Side-chain swaps in a minibinder against an SDR family oxidoreductase

Target, an SDR family oxidoreductase from the Terrabacteria group: MPSAYFVTAALIPGMVKHGSGSIINISSMSGKIGMPGGAAYGATKAALSSMTQSWAAELADAGIRVNAVAPGPVYTAVQDPSVTAAIGDSTALKRAAQPEEIADSIAFLASDRASYITGAILSVDGGRTAI

Starting minibinder, 74 residues: QYYTADDGEPIYDPDDKNGTIVIIPSDLNGGPPVIYRPKKDDDDDKVYELTVVFKDENGNPVEIKVRLRPDDLQ

The two are predicted to dock like this:
């Protein structure tokens, strides 16, 4: 199976023909700051952030915006919530995010309320990468 | 070799001026991106809920529900 990157690239010509579109990549705070044990994951997410900027520059004339969210710690059904909460203690807000808080940021970037936002890597991490 | 809208479904309908095409790439191994396209019948107050899964640094899936309205995508 092609990676999600190559599948997304194959859809770009149709978006150009449509004349509007929004691509929202999912990066990570690990792509912005060093995290122990996360070198490969972090490098992948930093590369995705760079690709976001390149696509934003390439597709702007076609009316397509390209952005990313960079989440911090998020509660999930499969991870012990006490582990997630402990990681959340390192954020400025002193908590992890609910999944809805990441989803709402993606929905905003997709909406026409974000019409002047392209090439942005939006930290959604409780301020972790600001401190 | 590449996925395109011409695989039986055009991405763009020139008669449909509502909204925009939204693509949220998935981290799932070889899984498709989550795509929303406007349709002619999307004039109502529908809220489309898109399930997006990405993986954290430990490989654990994070599932989120992105809620989009056609009127928000003008």
């Amino acid at each position: 199976m092609p990676s999600a990157y190559f599948v997304t690239a194959a859809l770009i010509p149709g978006m150009v023909k449509h004349g509007s579109g929004s691509i929202i990549n999912i990066s990570s705070m690990s792509g912005k700051i060093g995290m122990p044990g996360g070198a490969a994951y972090g490098a992948t997410k930093a590369a995705l952030s760079s690709m976001t900027q390149s696509w934003a520059a390439e597709l702007a004339d076609a009316g397509i915006r390209v952005n990313a969210v960079a989440p911090g710690p998020v509660y999930t059904a499969v991870q012990d919530p006490s582990v997630t909460a402990a990681i959340g203690d390192s954020t400025a807000l002193k908590r992890a995010a609910q999944p809805e808080e990441i989803a709402d940021s993606i929905a905003f970037l997709a909406s026409d309320r974000a019409s002047y936002i392209t090439g942005a890597i939006l930290s959604v991490d409780g301020g972790r990468t600001a401190i | 070799q590449y996925y395109t809208a011409d695989d039986g479904e055009p991405i763009y309908d020139p008669d449909d001026k509502n909204g925009t095409i939204v693509i949220i790439p998935s981290d799932l191994n070889g899984g498709p991106p989550v795509i929303y396209r406007p349709k002619k019948d999307d004039d109502d107050d529908k809220v489309y809920e898109l399930t997006v899964v990405f993986k954290d640094e430990n490989g654990n899936p994070v599932e989120i529900k992105v809620r989009l309205r056609p009127d928000d995508l003008q």

The site combined helices, strands and loops. In the starting model, the binder's fourth strand laid Val62 against target Val74 and Thr76, and Ile64, Val66 and Leu68 along the target helix spanning Pro99 to Ala107. Binder Phe54 rested on target Ile26 and Pro71, while binder Tyr2, Ile11, Tyr12, Pro33 and Ile35 met the target's helical stretch from Val7 to His18. All structures and outcomes here were predicted by computation and judged at the interface, not measured. Each step was made on the best design so far, called the current lead.

Step 1. S26Y with L73I, against the starting design, was a tie in predicted binding. Binder loop residue Ser26 had only grazed target Ala4, whereas the larger tyrosine lay against Ala4, Asn25, Leu48 and Met51. Binder Ile73, however, kept little of leucine's contact with target Ala110. A gain may have offset a loss, but the swaps were not separated. Neither was kept.

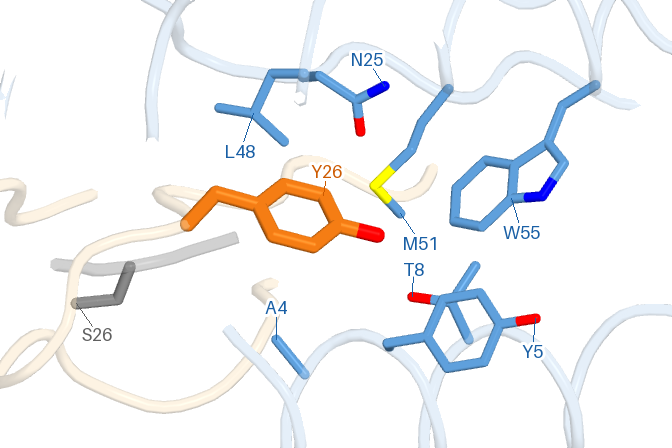
S26Y, with the old binder overlaid on the new pose, shows the old side chain in gray, the new in orange, and target residues including Ala4, Asn25, Leu48 and Met51 in blue. Only one of the repeated predictions is pictured each time, with dashes for its possible hydrogen bonds; a bond that most other predictions lack is treated as absent in the text.

Step 2. The Y12L and L68Q variant was predicted to bind less strongly than the current lead and was dropped. Binder Tyr12 had leaned on target Lys17 and His18, but leucine met Leu11 instead. Binder Gln68 traded nonpolar contact with target Ala107 for a hydrogen bond to its backbone, and binder Leu73 left target Ala110. Either the missing ring or the added polarity could have been responsible.

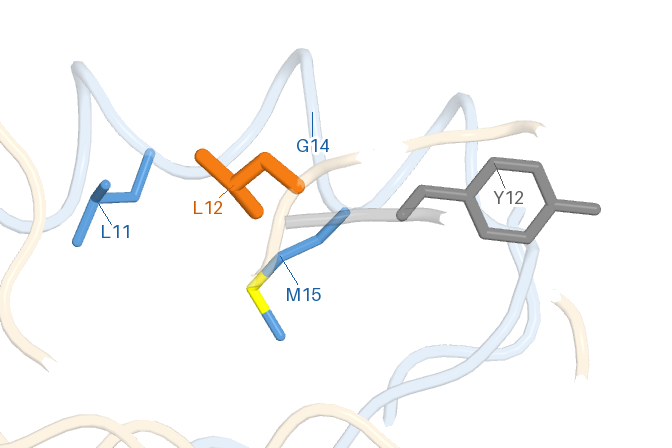
Y12L is shown by target Leu11, Gly14 and Met15, with the old binder overlaid on the new pose.

Step 3. D56Y with L68V was computed to be highly unfavorable for this target. Binder Asp56 had brushed target Tyr41, and binder Leu68 had sat against target Ala107. The variant could not be placed reliably, so there were no trustworthy new contacts to explain the loss. The current lead stood.

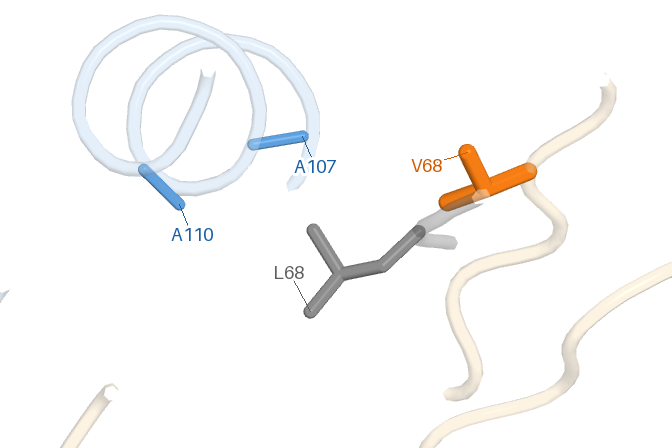
L68V is shown by target Ala107 and Ala110, with the variant superimposed on the earlier pose.

Step 4. For I23W with P33H, predicted affinity declined from the current lead, and both were discarded. On the binder's first strand, Ile23 had hardly reached target Ile24. Tryptophan spread over target Val7, Thr8, Leu11, Met15 and Ile23 and hydrogen-bonded to Thr8, while its backbone paired with target Ser22 and Ile24. Meanwhile, binder His33 lost proline's contact with target Val7, and binder Tyr12 left target His18. A richer set of contacts at one position did not ensure a better design.

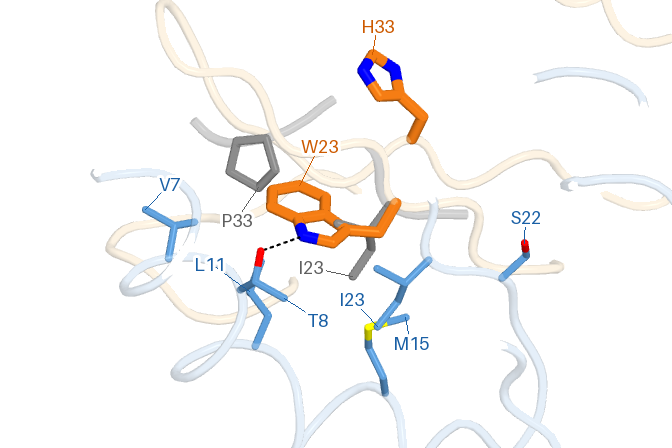
I23W and P33H are shown with target Val7, Thr8, Leu11 and Met15.

Step 5. R67E with D72Q tied with the current lead in modelled binding and was not kept. Binder position 67 only skimmed target Ala107, whichever charge it carried. Binder Gln72 retained aspartate's backbone-to-backbone hydrogen bond with target Asp112. Such a bond does not use the side chain, which may explain the tolerance.

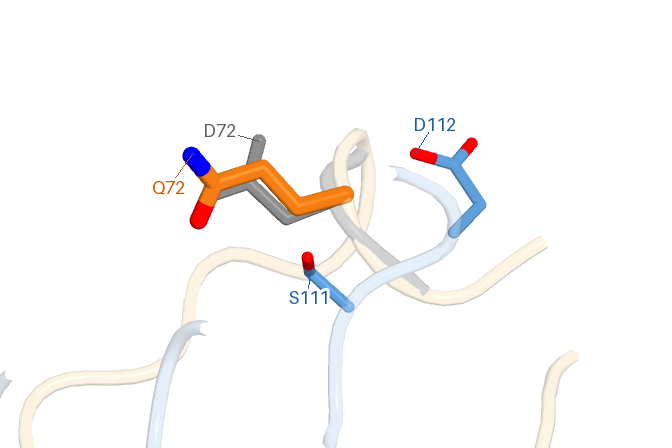
D72Q is shown beside target Ser111 and Asp112.

Step 6. The V22S and V62S variant was expected to bind far less strongly and was rejected. Binder Val22 had lightly touched target Ser22 and Ile24, and binder Val62 had nestled against target Val74 and Thr76. No dependable pose emerged for the variant. Serine offers less nonpolar surface than valine and favors strands less, so either the interface or the fold may have suffered.

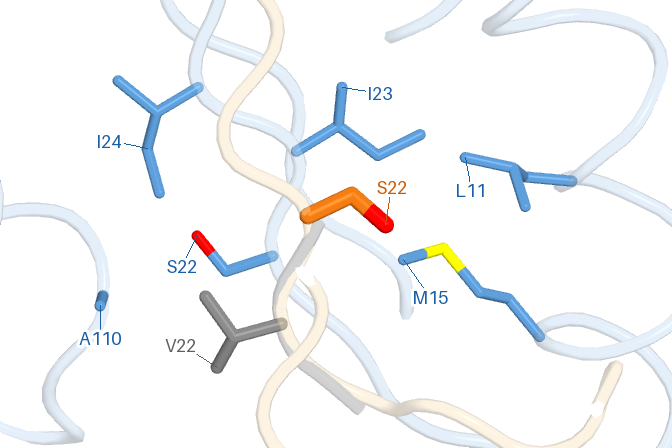
V22S is shown with target Ser22, Ile23, Ile24 and Ala110.

Step 7. I24M had no clear effect on predicted binding to the target. Binder Ile24 had made only glancing contact with target Ile24 and Ile26. The flexible methionine reached target Ala4, Val7 and Asn25, and its backbone paired with target Ile24 and Ile26, while binder Tyr12 lost target Lys17. The contacts did not readily explain the tie, and the swap was left behind.

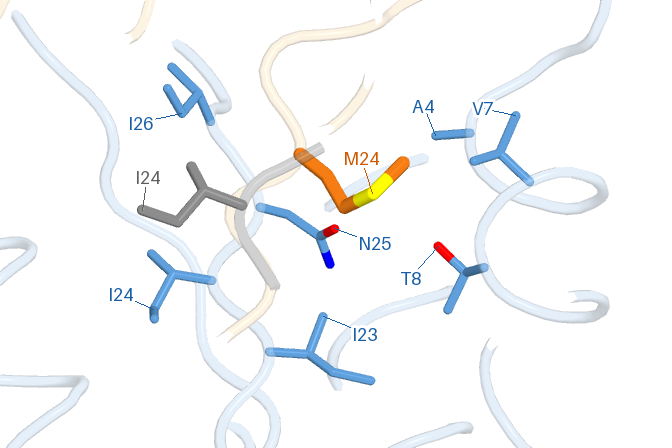
I24M is shown among target Ala4, Val7, Ile24, Asn25 and Ile26.

Step 8. With N58H, computed affinity did not depart from the current lead, which stayed in place. Asparagine in this binder loop had grazed target Gln79, and histidine grazed both Gln79 and Ile87. Elsewhere, binder Ile24 gained contact with target Ile23. Position 58 seemed too peripheral for this swap to matter.

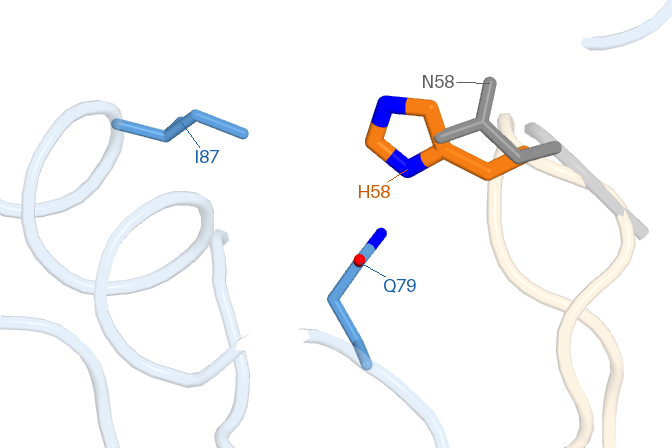
N58H is shown near target Gln79 and Ile87.

Step 9. I11Y with I21L came out level with the current lead in predicted binding and was not adopted. Binder Ile11 had rested on target Gly14, but tyrosine found no lasting partner, and binder Tyr12 lost target Lys17. At binder position 21, leucine brushed target Ser22 as isoleucine had. The lost contacts appeared dispensable in this setting.

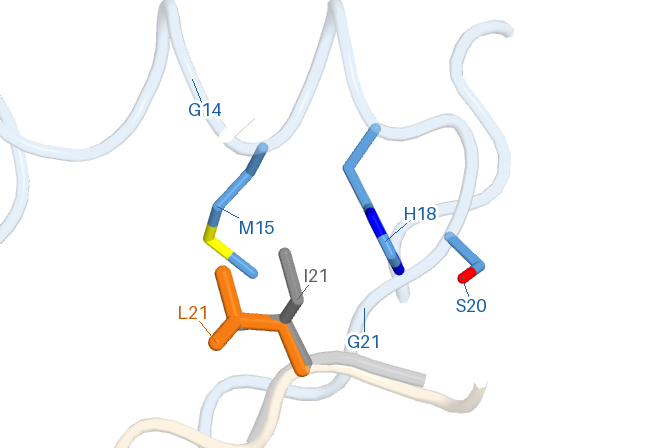
I21L is shown with target Met15, His18, Ser20 and Gly21.

Step 10. The N60L variant was predicted to bind about as strongly as the current lead. On the binder's fourth strand, Asn60 had lain against target Val78, and leucine lay against neighboring Gln79 instead. This looked like an even exchange along a target loop, and asparagine stayed.

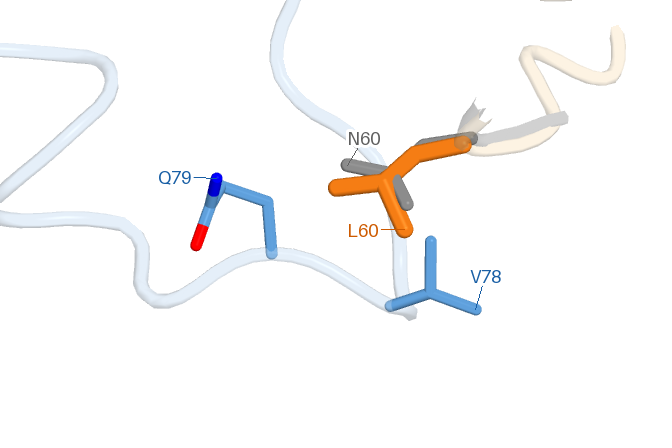
N60L is shown beside target Val78 and Gln79.

Step 11. Y2W was favorable for modelled binding to the target, and the variant became the current lead. Binder loop residue Tyr2 had contacted target Ala10, yet tryptophan held no consistent contact. The pose shifted: the backbone of binder Gly19 hydrogen-bonded to target His18, and binder Pro25 and Pro32 met target Tyr5 and Val7, respectively. Binder Tyr12, Pro33 and Ile35 lost their respective contacts with target Lys17, Val7 and Leu11. The benefit was probably indirect, arising from how the binder sat.

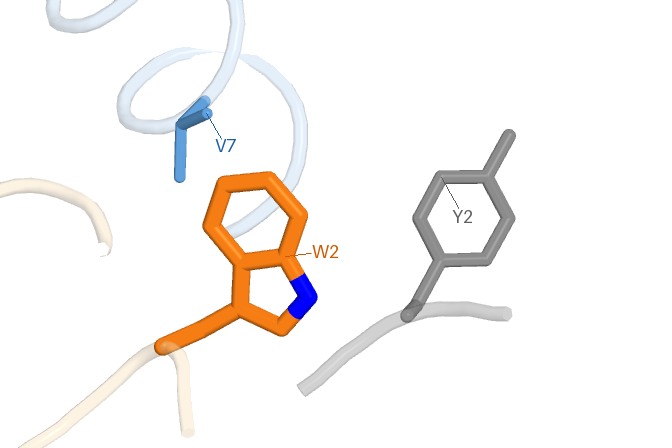
Y2W is shown near target Val7, with the old binder overlaid on the new pose.

Step 12. For S26V with F54Y, predicted affinity improved over the current lead, and both were carried forward. Binder Val26 lightly touched target Tyr5 and Ile26 as well as Ala4, which serine had grazed. Binder Tyr54 kept phenylalanine's seat on target Ile26 and Pro71. Elsewhere, binder Ile11 gained target Leu11, binder Tyr12 recovered target Lys17, and binder Thr20 hydrogen-bonded to target Ser20, though binder Pro32 left target Val7. These wider adjustments may explain the gain, which could not be assigned to either swap.

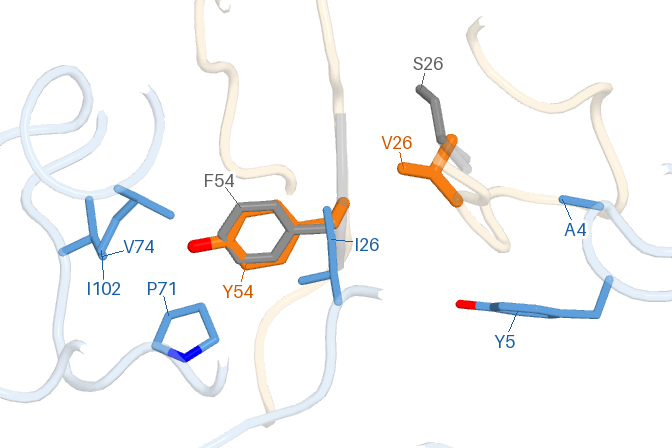
F54Y and S26V are shown with target Ala4, Tyr5, Ile26 and Pro71.

Step 13. Between the I24L and E57D variant and the current lead, the predicted binding advantage stayed with the lead. Binder Ile24 had by now settled against target Ile26 and Ile106. In a shifted pose, leucine faced target Ala4, Asn25 and Trp55, its backbone pairing with target Ile24 and Ile26. Binder Asp57 kept glutamate's hydrogen bond to target Ser30 and added one to Ser28, but the shorter side chain lost Tyr41. Binder Ile11 and Thr20 also lost target Leu11 and Ser20, respectively, so the rearrangement may have cost more than it supplied.

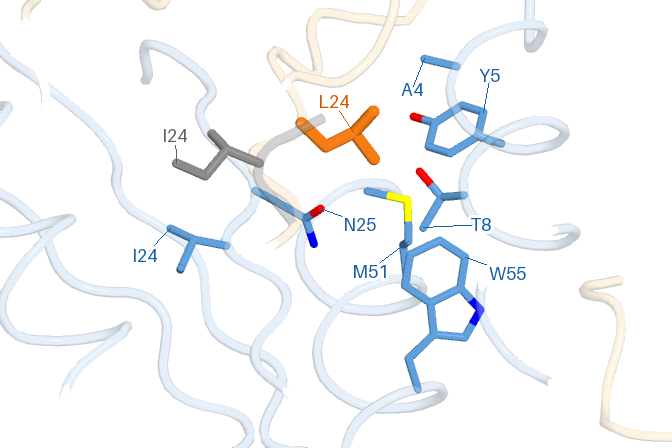
I24L is shown among target Ala4, Ile24, Asn25 and Trp55.

Step 14. The Y12F variant was expected to bind about as strongly as the current lead and was not kept. Binder Tyr12 had covered target Gly14, Lys17 and His18, whereas phenylalanine covered Leu11, Gly14 and Met15. The hydroxyl seemed unnecessary, perhaps because the ring found nonpolar surface along the same helix.

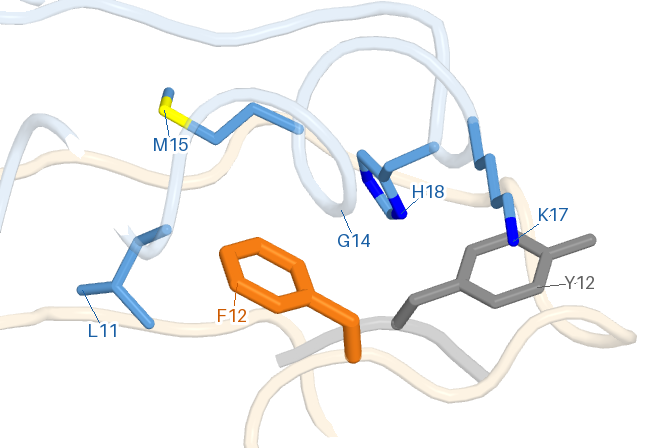
Y12F is shown with target Leu11, Gly14, Met15, Lys17 and His18.

Step 15. Y12N was unfavorable for computed binding to the target, so tyrosine remained. Asparagine held none of the ring's contacts with target Gly14, Lys17 and His18. The pose moved, binder Tyr3 left target Leu11, and the backbone hydrogen bond of binder Gly19 switched from target His18 to Ser20. Taken with the phenylalanine result, this suggested that a small polar side chain could not replace a ring against this helix.

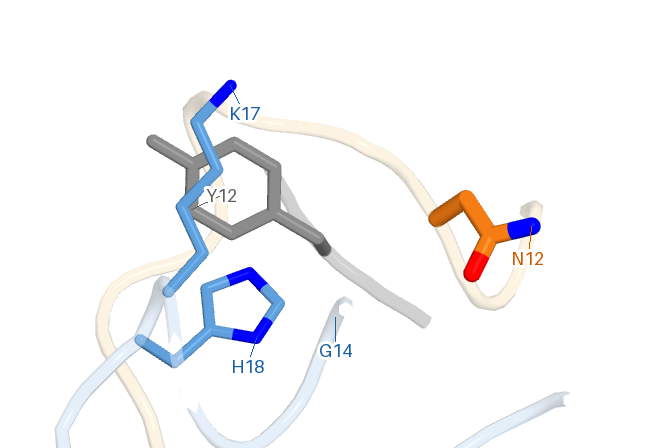
Y12N is shown near target Gly14, Lys17 and His18.

Step 16. With P25T and P70K, modelled affinity rose above the current lead, and both were retained. Binder Pro25 had lain against target Ala4, Tyr5, Thr8, Ile23 and Asn25. Threonine hydrogen-bonded to target Thr8 and Asn25, and its backbone paired with target Ile24 and Ile26. Unlike proline, it has a backbone NH and a hydroxyl, which plausibly suited this strand edge. Binder Leu28 also gained target Leu48 and Met51, while binder Pro33 lost target Ala4. Binder position 70 had no stable contact before or after, but the swaps were not tested apart.

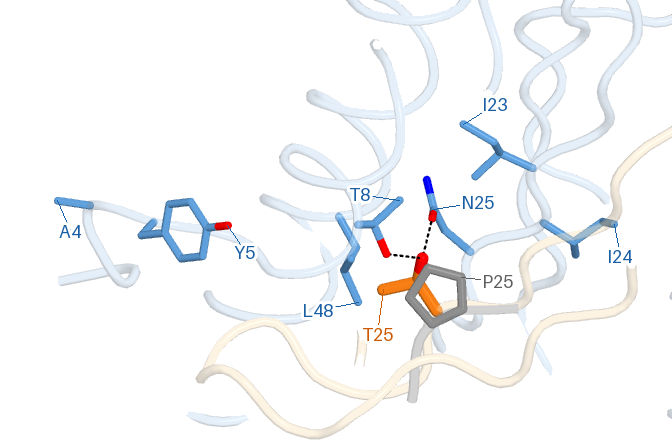
P25T is shown with target Thr8, Ile24, Asn25 and Ile26.

Step 17. G19P with Y54R fell far behind the current lead in predicted binding and was dropped. Binder Pro19 rested on target His18, and the backbone hydrogen bond that glycine had made there moved to target Ser20. Binder Arg54 kept target Pro71 and hydrogen-bonded to Tyr41, but lost the ring's contact with Ile26 and brought its positive charge close to target Lys45. Binder Tyr12 and Thr20 lost contacts too. Charge repulsion, poorer packing and a stiffened loop were all possible causes.

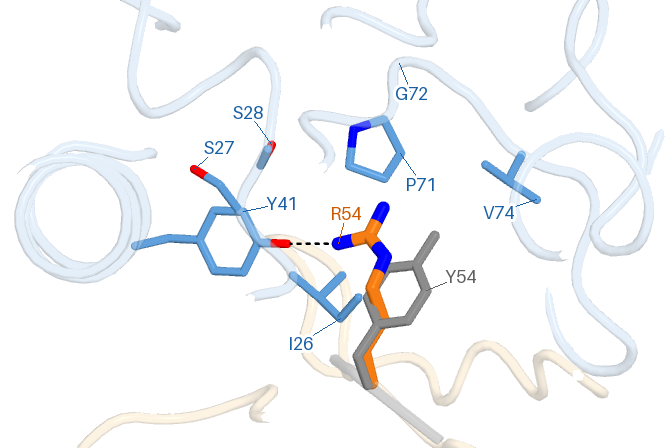
Y54R is shown among target Ile26, Tyr41 and Pro71.

Step 18. E57I had no appreciable effect on predicted binding to the target and was not adopted. Binder Glu57 had hydrogen-bonded to target Ser30 and leaned on Tyr41. Isoleucine gave up that bond but lay against target Met35, Gly38 and Tyr41, so nonpolar contact may have compensated.

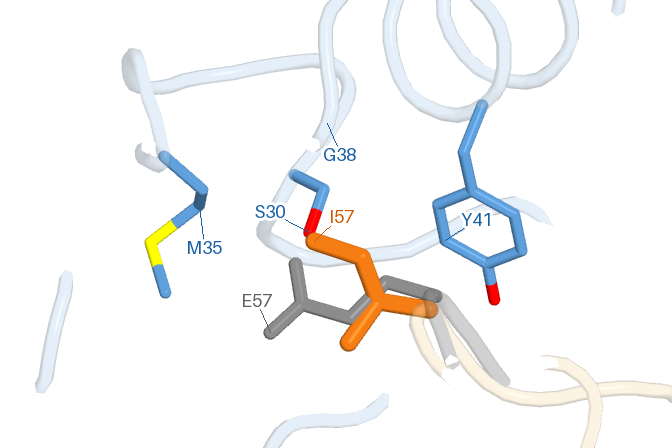
E57I is shown with target Ser30, Met35, Gly38 and Tyr41.

The best design overall carried Y2W, P25T, S26V, F54Y and P70K. It was predicted to bind far better than the start, and its interface was modelled with confidence.

Final minibinder: QWYTADDGEPIYDPDDKNGTIVIITVDLNGGPPVIYRPKKDDDDDKVYELTVVYKDENGNPVEIKVRLRKDDLQ

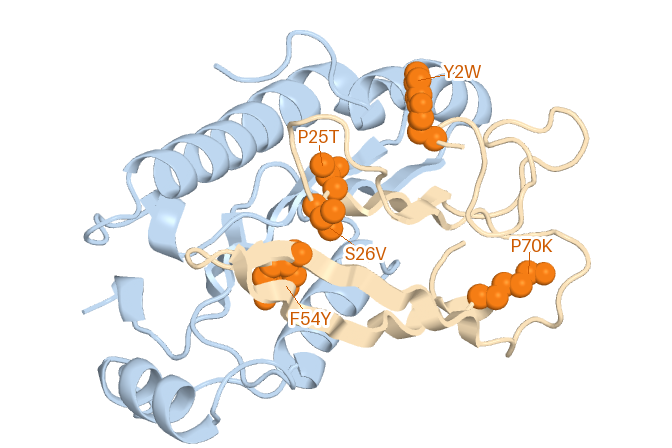
The final complex is shown with the target in pale blue, the binder in pale orange, and side chains that differ from the start as orange spheres.

The predictions favored a binder whose first strand paired with target Ser20 to Ile26, through the backbones of binder Ile21, Ile23 and Thr25. The isoleucines also covered nonpolar helix surface around target Met15, while threonine supplied hydrogen bonds to target Thr8 and Asn25. New backbone pairing was not sufficient, however, since it also appeared in variants that tied or lost.

On the target's first helix, the predictions favored tryptophan over tyrosine at binder position 2, which lay against target Val7 and Ala10 in the final model, and an aromatic ring at binder position 12. Every lead also kept an aromatic residue at binder position 54, against target Ile26 and Pro71, and nonpolar side chains at binder positions 62, 64, 66 and 68. Binder position 57 accepted glutamate or isoleucine, both of which reached target Tyr41, and binder positions 58, 60, 67 and 72 tolerated the swaps tried.

The clearest thing to avoid was a small polar residue such as asparagine at binder position 12. Paired swaps gave less certain warnings against positive charge near target Lys45, serine in place of the binder's strand valines, and shorter or polar replacements for binder Leu68.